# An antibody Fv against an acyl carrier protein

A lysine on a loop of this Actinomycetes acyl carrier protein, just after a phenylalanine, marks the site where an antibody Fv sits. Every structure and binding effect below is a computed prediction, not a measurement, and may be mistaken.

Target sequence: MQAIAERVSVLLSDQFKVKPETIASEVTLGKLSFDSLVLIELGLVLDKEFGVEIADGELTEQHTLDDLVQLLSAKGAAV

Starting Fv: VH: QVQLVQSGAEVKKPGASVKVSCKAFGYTYTEYFSHWVRQAPGQGLEWVGWISFKYGNTKYAQKFQGRVTMTRDTSISTAYMELSRLRSDDTAVYYCARESGSYGSSALQYWGQGTMVTVSS VL: DIQMTQSPSSVSASVGDRVTIACQASQSIFNYVNWYQQRPGKAPQLLIYKASTLQSGVPSRFSGSGSGTDFTLTINSLQPEDFATYYCQQDLQPEFTFGGGTKLEIK

Predicted structure:
Amino acid sequence: MQAIAERVSVLLSDQFKVKPETIASEVTLGKLSFDSLVLIELGLVLDKEFGVEIADGELTEQHTLDDLVQLLSAKGAAV
Amino acid sequence: QVQLVQSGAEVKKPGASVKVSCKAFGYTYTEYFSHWVRQAPGQGLEWVGWISFKYGNTKYAQKFQGRVTMTRDTSISTAYMELSRLRSDDTAVYYCARESGSYGSSALQYWGQGTMVTVSS
Amino acid sequence: DIQMTQSPSSVSASVGDRVTIACQASQSIFNYVNWYQQRPGKAPQLLIYKASTLQSGVPSRFSGSGSGTDFTLTINSLQPEDFATYYCQQDLQPEFTFGGGTKLEIK
Repeated sequence: MQAIAERVSVLLSDQFKVKPETIASEVTLGKLSFDSLVLIELGLVLDKEFGVEIADGELTEQHTLDDLVQLLSAKGAAV
Repeated sequence: QVQLVQSGAEVKKPGASVKVSCKAFGYTYTEYFSHWVRQAPGQGLEWVGWISFKYGNTKYAQKFQGRVTMTRDTSISTAYMELSRLRSDDTAVYYCARESGSYGSSALQYWGQGTMVTVSS
Repeated sequence: DIQMTQSPSSVSASVGDRVTIACQASQSIFNYVNWYQQRPGKAPQLLIYKASTLQSGVPSRFSGSGSGTDFTLTINSLQPEDFATYYCQQDLQPEFTFGGGTKLEIK
């Protein structure tokens, strides 16, 4: 879980330009400026990076970073 | 050494589309973000969006959402910006720009020469 | 989105003067401010990033300061090549908005 959270944070910073100062477990994807189109792109990037399947619409602006980590873990994400 | 070379000026009618290209020389291909910034005559700089070369994911400024599409061709180190349903207030110089590569910074160190897009009837 | 308010919109100065240009963000952006110089008919050029770090090759007469919401660009001992338009930009989060610009003119 810690490894997944760390990889997610790095991915958000490197590929979505999320700054480290704005990353917290309780922050929502909406607060990080992820709109519905960017959420679809995030799902595709996560599919590729973690070897999981994320359906269109499965990620929402209301998901927190902690919710995202839990979702990835539940789908069997490899580190 | 890094050089961004853009496609030539375009004259378009309202309602048309334009696609501007930006070819990069002398940079590491997979870790770059390509940004687009426009400047209407006599006006300031306006950020249009970015595309990641690694994954092709994008972010657009809200005012362009639904009208702009950014793509890239990694095999020729080229980024593209297509703007549709053009109107006269889209007349501007369109710049491509690339980040410096400094960690945690999106500062735009490298700029293309600009592409003038004129929209007139 | 984060608005960047730049002042003054223009300034008239002489060679050798010290000039200060201000930029204010609508919310805290930590030190995520970049400064650009644009000469007429040319693309912008990066001067300063992360509020105070000089880009390689930029003369030391340029300096940046500030954090949070209030930022300044200072040019010490103005040179003839410094007459241009200057823009601040926030890069904390998209949209990566620019200030309205400050035109620096020779007196």

Binder residues carry HC (heavy chain) or LC (light chain), and unprefixed residues belong to the target. Numbering is sequential along each chain.

That lysine, Lys17, lies against HC Phe33 and HC Trp50 and forms a salt bridge with HC Glu99. Each mutant is built on, and compared with, the baseline: the best design so far.

## The light chain edge and the HC CDR2 loop

LC Phe30Ile leaves predicted affinity about the same, and the baseline stays. The CDR1 phenylalanine rests against Glu21, which the smaller isoleucine only grazes. That contact seems to contribute little.

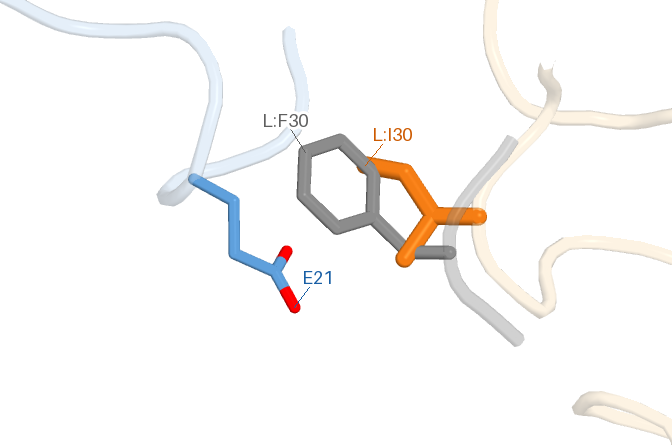
LC Phe30Ile beside Glu21, with the old side chain gray, the new one orange and the target blue. Dashes in these pictures mark polar contacts in a single prediction; a bond that most other predictions lack is treated as absent in the text.

HC Tyr55Arg is expected to reduce affinity. The tyrosine lies against Gln15, Val45, Lys48 and Glu49, and hydrogen-bonds to Glu49. The mutant cannot be placed reliably, so its contacts are unknown, but losing the ring and bringing a positive charge near Lys48 could both hurt.

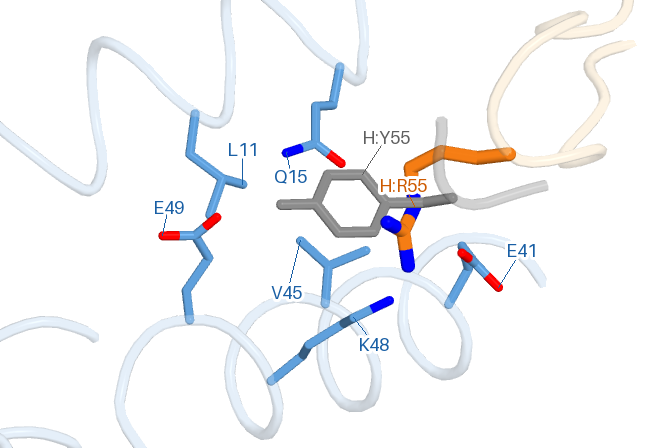
HC Tyr55Arg with Gln15, Val45, Lys48 and Glu49.

With HC Trp50Asp and HC Ser106Trp together, predicted affinity decreases. HC Trp50 covers Phe16 and Lys17, while HC Ser106 hydrogen-bonds to Lys19. No dependable structure emerges. Either trading a broad aromatic surface for a small acid or crowding a polar contact could be responsible.

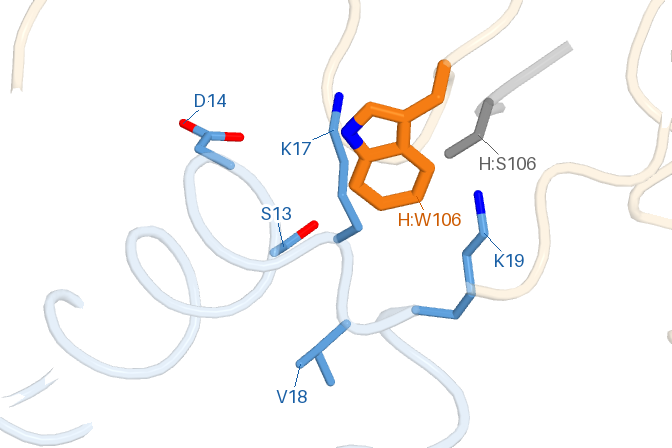
HC Ser106Trp near Lys17, Val18 and Lys19.

Pairing HC Tyr55Arg with LC Pro94Ser also lowers predicted affinity. The proline only brushes Ser33, and the mutant's arrangement is uncertain. The arginine is unfavorable alone, so this says little about the serine.

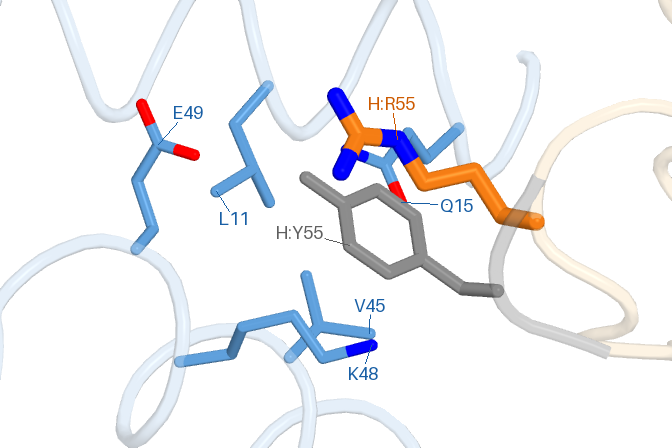
HC Tyr55Arg in the double mutant, near Gln15, Val45, Lys48 and Glu49.

The triple mutant HC Lys59Ile, LC Tyr32Trp and LC Asp91His is expected to reduce affinity. In the baseline, HC Lys59 forms a salt bridge with Asp35 and hydrogen-bonds to the Ser33 backbone, LC Tyr32 bonds to Glu21, and the LC Asp91 backbone bonds to Lys19. Isoleucine cannot supply lysine's polar contacts, but with several swaps and no trustworthy geometry, none can be singled out.

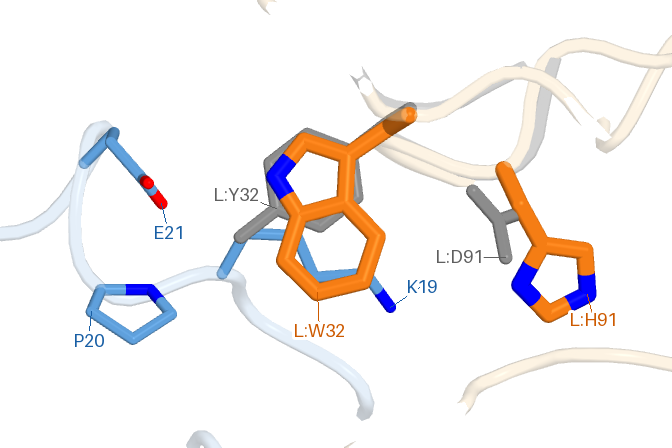
LC Tyr32Trp and LC Asp91His laid onto the baseline pose, beside Lys19, Pro20 and Glu21.

HC Asn57Tyr makes little difference to predicted affinity and is not kept. Both residues hydrogen-bond to the Gln15 backbone and touch Phe16 and Glu41, and tyrosine adds a bond to the Phe16 backbone. Nearby, HC Tyr55 gains a bond to Gln15 but leaves Val45, so gains and losses may cancel.

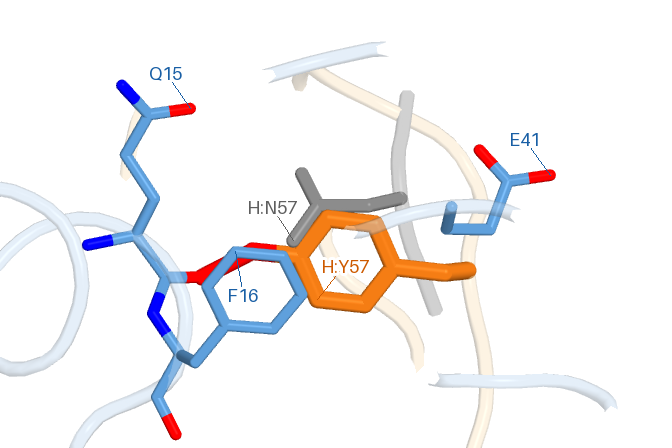
HC Asn57Tyr with Gln15, Phe16 and Glu41.

When LC Tyr32Trp stands alone, predicted affinity decreases. Tyrosine lays its ring against Lys19 and Glu21 while hydrogen-bonding to the glutamate. Tryptophan is bulkier and lacks the hydroxyl. Its placement is unresolved, but aromatic character alone appears insufficient.

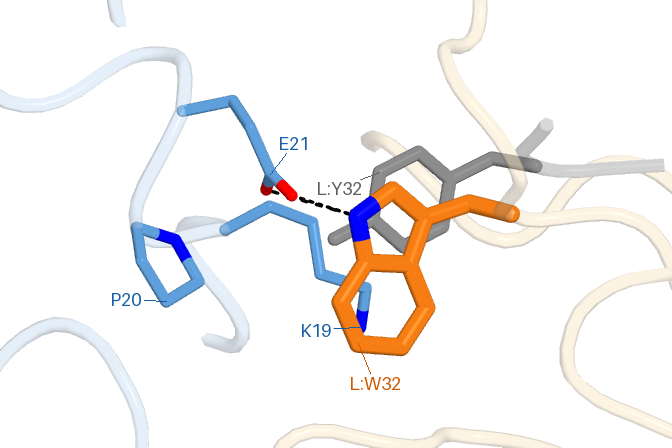
LC Tyr32Trp next to Lys19, Pro20 and Glu21.

Combining HC Phe33Leu, LC Tyr32Lys and LC Leu92Tyr is expected to reduce affinity. HC Phe33 normally meets Asp14, Gln15 and Lys17, and LC Leu92 meets Lys19 and Thr22. The new contacts cannot be assigned. Losing the LC Tyr32 ring and putting a positive charge near Lys19 is one plausible cost among several.

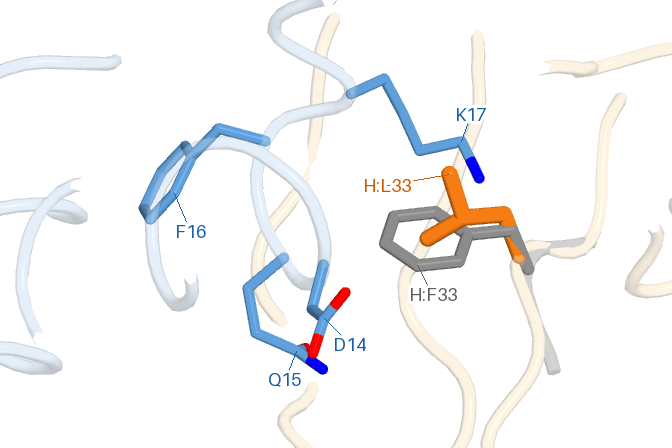
HC Phe33Leu laid onto the baseline pose, with Asp14, Gln15, Phe16 and Lys17.

For LC Tyr32Val, predicted affinity again decreases. The complex is not modelled with confidence, but valine is short and has no hydroxyl to offer Glu21. With both a larger and a smaller replacement faring worse, the position seems to suit tyrosine's combination of shape and polarity. The starting Fv remains the baseline.

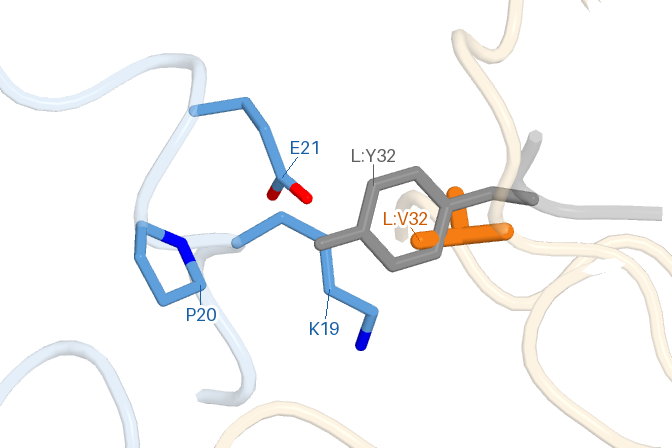
LC Tyr32Val facing Lys19, Pro20 and Glu21.

## The CDR3 loops and the patch around Phe16

HC Tyr103Met with LC Gln93Tyr is expected to enhance affinity, and both swaps enter the baseline. HC Tyr103 only skims Ser13 and Pro20, and methionine finds no lasting contact. LC Gln93 hardly reaches Ser33, whereas tyrosine settles against Thr22, Lys31 and Leu32. That added packing is the likelier source of the gain, although this mutant does not separate the swaps. Elsewhere, HC Tyr55 loses touch with Val45.

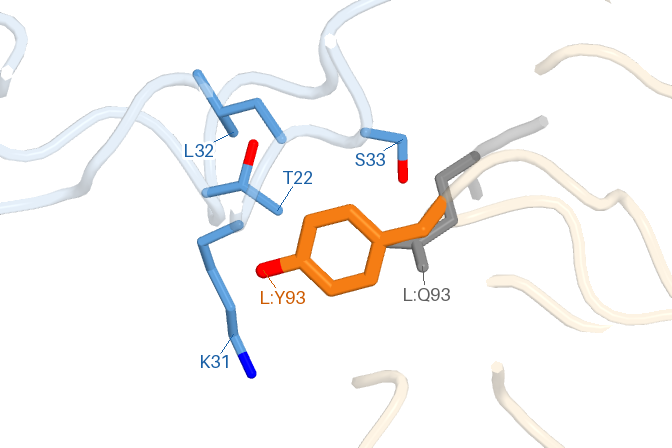
LC Gln93Tyr among Thr22, Lys31, Leu32 and Ser33.

Adding HC Phe33Trp and HC Ser106Trp decreases predicted affinity. HC Trp33 keeps the phenylalanine's contact with Lys17 but loses Gln15. HC Trp106 exchanges serine's hydrogen bond to Lys19 for packing along Lys17, Val18 and Lys19. LC Asp91 gains a salt bridge to Lys19 and LC Pro94 meets Ser33, while LC Phe30 leaves Glu21. The added bulk may disturb the fit by more than the new contacts repay.

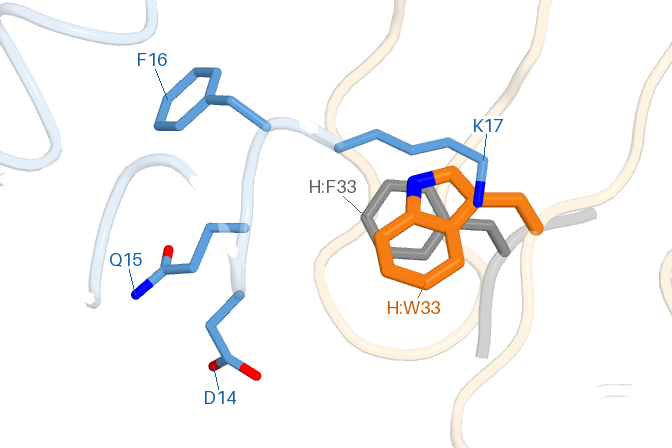
HC Phe33Trp beside Asp14, Gln15, Phe16 and Lys17.

With HC Asn57Ile, predicted affinity increases, and the swap is carried forward. Asparagine's hydrogen bond to the Gln15 backbone gives way to packing against Gln15 and Phe16. LC Pro94 also closes on Ser33, though HC Phe33 loses Gln15. A compact, branched side chain may fit this patch particularly well, given that the larger tyrosine brings no net gain.

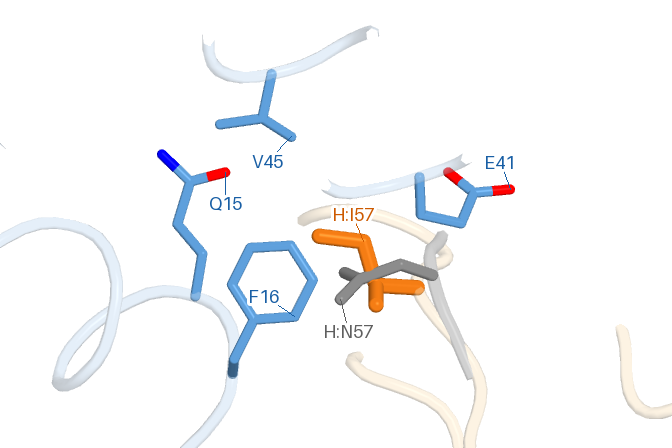
HC Asn57Ile with Gln15, Phe16, Glu41 and Val45.

HC Gly104Trp plus LC Pro94Ser is expected to reduce affinity sharply. The glycine scarcely meets Lys19, and tryptophan reaches Ser13 and Pro20. The proline sits against Ser33 and bonds to it through the backbone, while serine makes only glancing contact with Phe16, Leu32 and Ser33. New hydrogen bonds from HC Gln65 to Asp35 and HC Ser106 to Lys17 do not compensate. Glycine permits unusual backbone angles and proline restricts them, so either swap could upset a loop's shape.

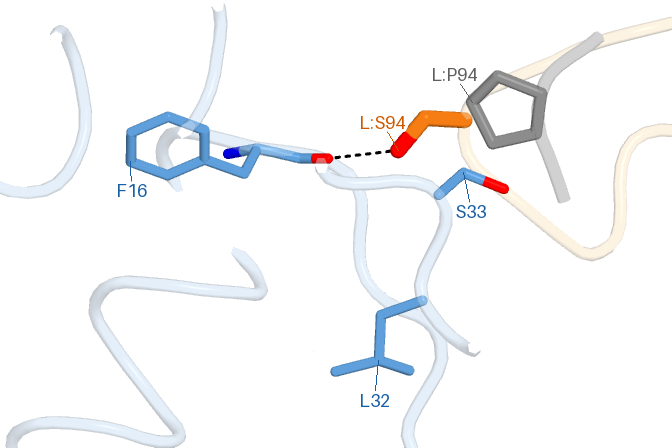
LC Pro94Ser near Phe16, Leu32 and Ser33.

HC Ile57Asp and HC Glu99Arg together bring a large decrease in predicted affinity. No reliable pose is available, but chemistry suggests a problem with each. Aspartate puts a charge where isoleucine covers Gln15 and Phe16, and arginine replaces the salt-bridge partner of Lys17 with a like charge.

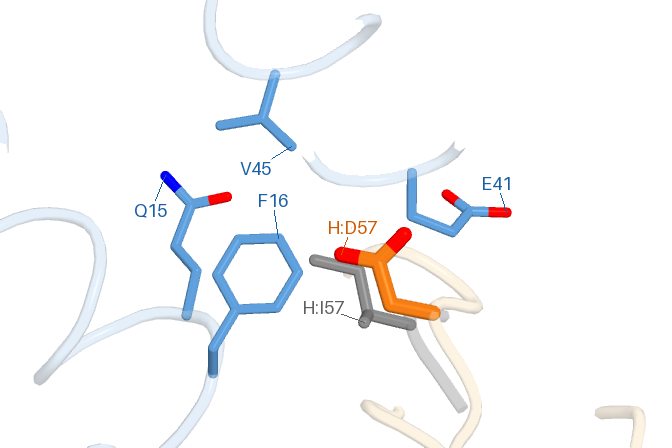
HC Ile57Asp laid onto the baseline pose, near Gln15, Phe16, Glu41 and Val45.

The single swap LC Tyr93Arg is expected to reduce affinity greatly. Tyrosine's packing against Thr22, Lys31 and Leu32 dwindles to faint contact with Lys31 and Ser33. A flexible, positive side chain probably substitutes poorly for a flat ring beside Lys31. This isolates LC position 93 as important, and the baseline keeps its tyrosine.

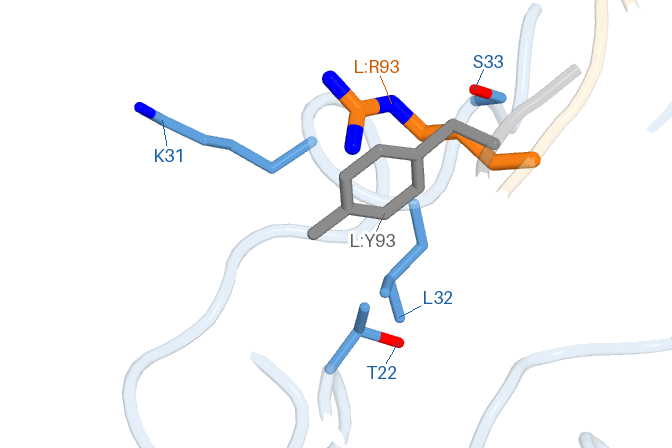
LC Tyr93Arg with Thr22, Lys31, Leu32 and Ser33.

## The heavy chain around Gln15 and Pro20

With HC Tyr55His, HC Ile57Thr and HC Met103Tyr, predicted affinity increases, and this mutant becomes the baseline. HC His55 touches Gln15, where tyrosine touches both Asp14 and Gln15. Threonine, branched like isoleucine but polar, keeps the packing on Gln15 and Phe16 and restores a hydrogen bond to the Gln15 backbone. HC Tyr103 returns and rests on Pro20, where methionine has no steady partner. HC Phe33 also gains contact with Asp14, Gln15 and Phe16. Threonine's dual role is an attractive explanation, but the credit belongs to the set.

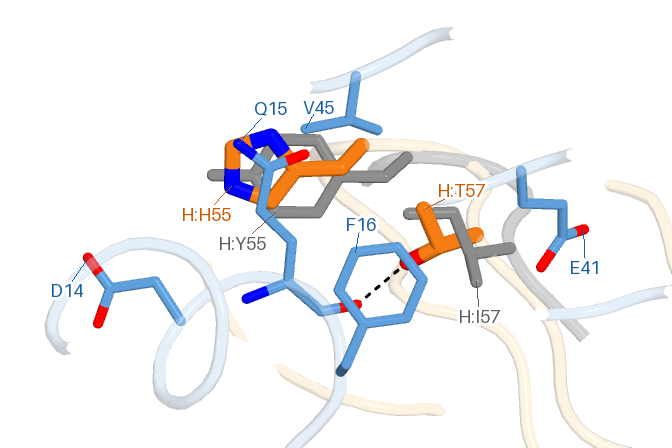
HC Ile57Thr and HC Tyr55His around Asp14, Gln15, Phe16 and Glu41.

The combination of HC His55Tyr, HC Thr57Tyr and HC Gly104Ser decreases predicted affinity steeply and is not kept. HC Tyr55 adds a hydrogen bond to Gln15. HC Tyr57 retains the bond to the Gln15 backbone and the Phe16 contact, but its other packing moves from Gln15 to Val38 and Glu41. HC Ser104 grazes Lys19, where glycine grazes Pro20 as well.

Around them, the backbones of HC Ser102 and HC Ser105 gain bonds to Lys17. However, HC Phe33 loses Asp14, HC Trp50 loses Phe16, and HC Thr58 loses its backbone bond to Glu41. The larger rings may displace their neighbors, or the CDR3 loop may need its glycine.

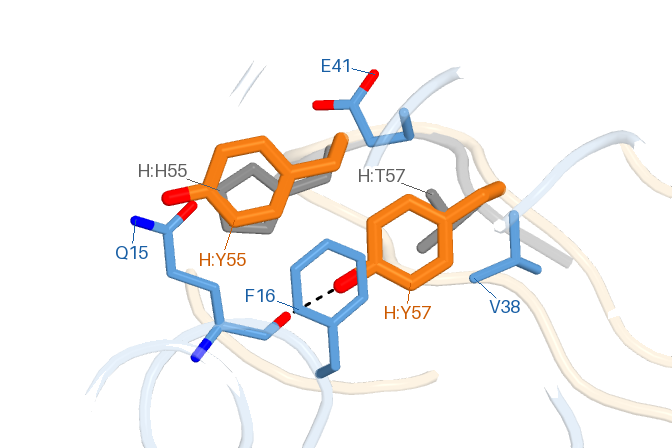
HC Thr57Tyr and HC His55Tyr near Gln15, Phe16, Val38 and Glu41, with the old binder laid onto the new pose.

## The whole interface

The best design overall differs from the start by HC Tyr55His, HC Asn57Thr and LC Gln93Tyr. Its predicted affinity is far higher, and its interface is modelled with moderate confidence.

Final Fv: VH: QVQLVQSGAEVKKPGASVKVSCKAFGYTYTEYFSHWVRQAPGQGLEWVGWISFKHGTTKYAQKFQGRVTMTRDTSISTAYMELSRLRSDDTAVYYCARESGSYGSSALQYWGQGTMVTVSS VL: DIQMTQSPSSVSASVGDRVTIACQASQSIFNYVNWYQQRPGKAPQLLIYKASTLQSGVPSRFSGSGSGTDFTLTINSLQPEDFATYYCQQDLYPEFTFGGGTKLEIK

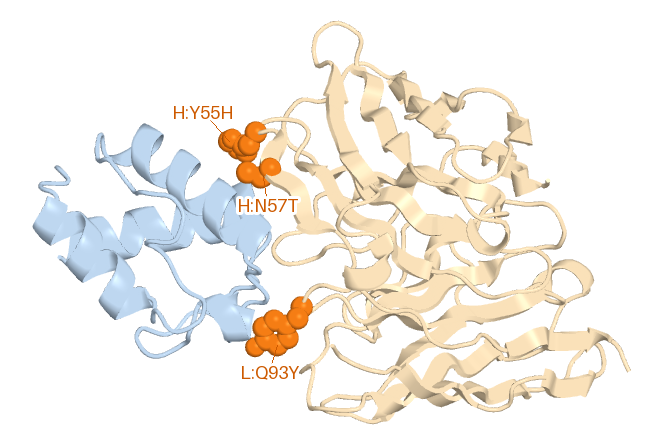
The final complex, with the target pale blue, the binder pale orange and side chains that differ from the start as orange spheres.

On the light chain, the predictions favor tyrosine at LC 93, against Thr22, Lys31 and Leu32, and at LC 32, against Lys19 and Glu21. On the heavy chain, they favor a compact, branched residue at HC 57 over Gln15 and Phe16, with threonine alongside HC His55 and HC Tyr103 in the best combination. LC 30 tolerates isoleucine.

The modelled contacts also support keeping HC Phe33 and HC Trp50 around Phe16 and Lys17, an acid at HC 99 for Lys17, a base at HC 59 for Asp35, and a small polar residue at HC 106 for Lys19. These positions, like HC Gly104 and LC Pro94, change only in combined mutants, so their individual importance is less certain.

The predictions disfavor arginine at HC 55 or LC 93, replacing LC Tyr32, and combinations that break the salt bridges or remove that glycine or proline. Extra bulk is no sure gain, so weigh each new contact against what its neighbors lose.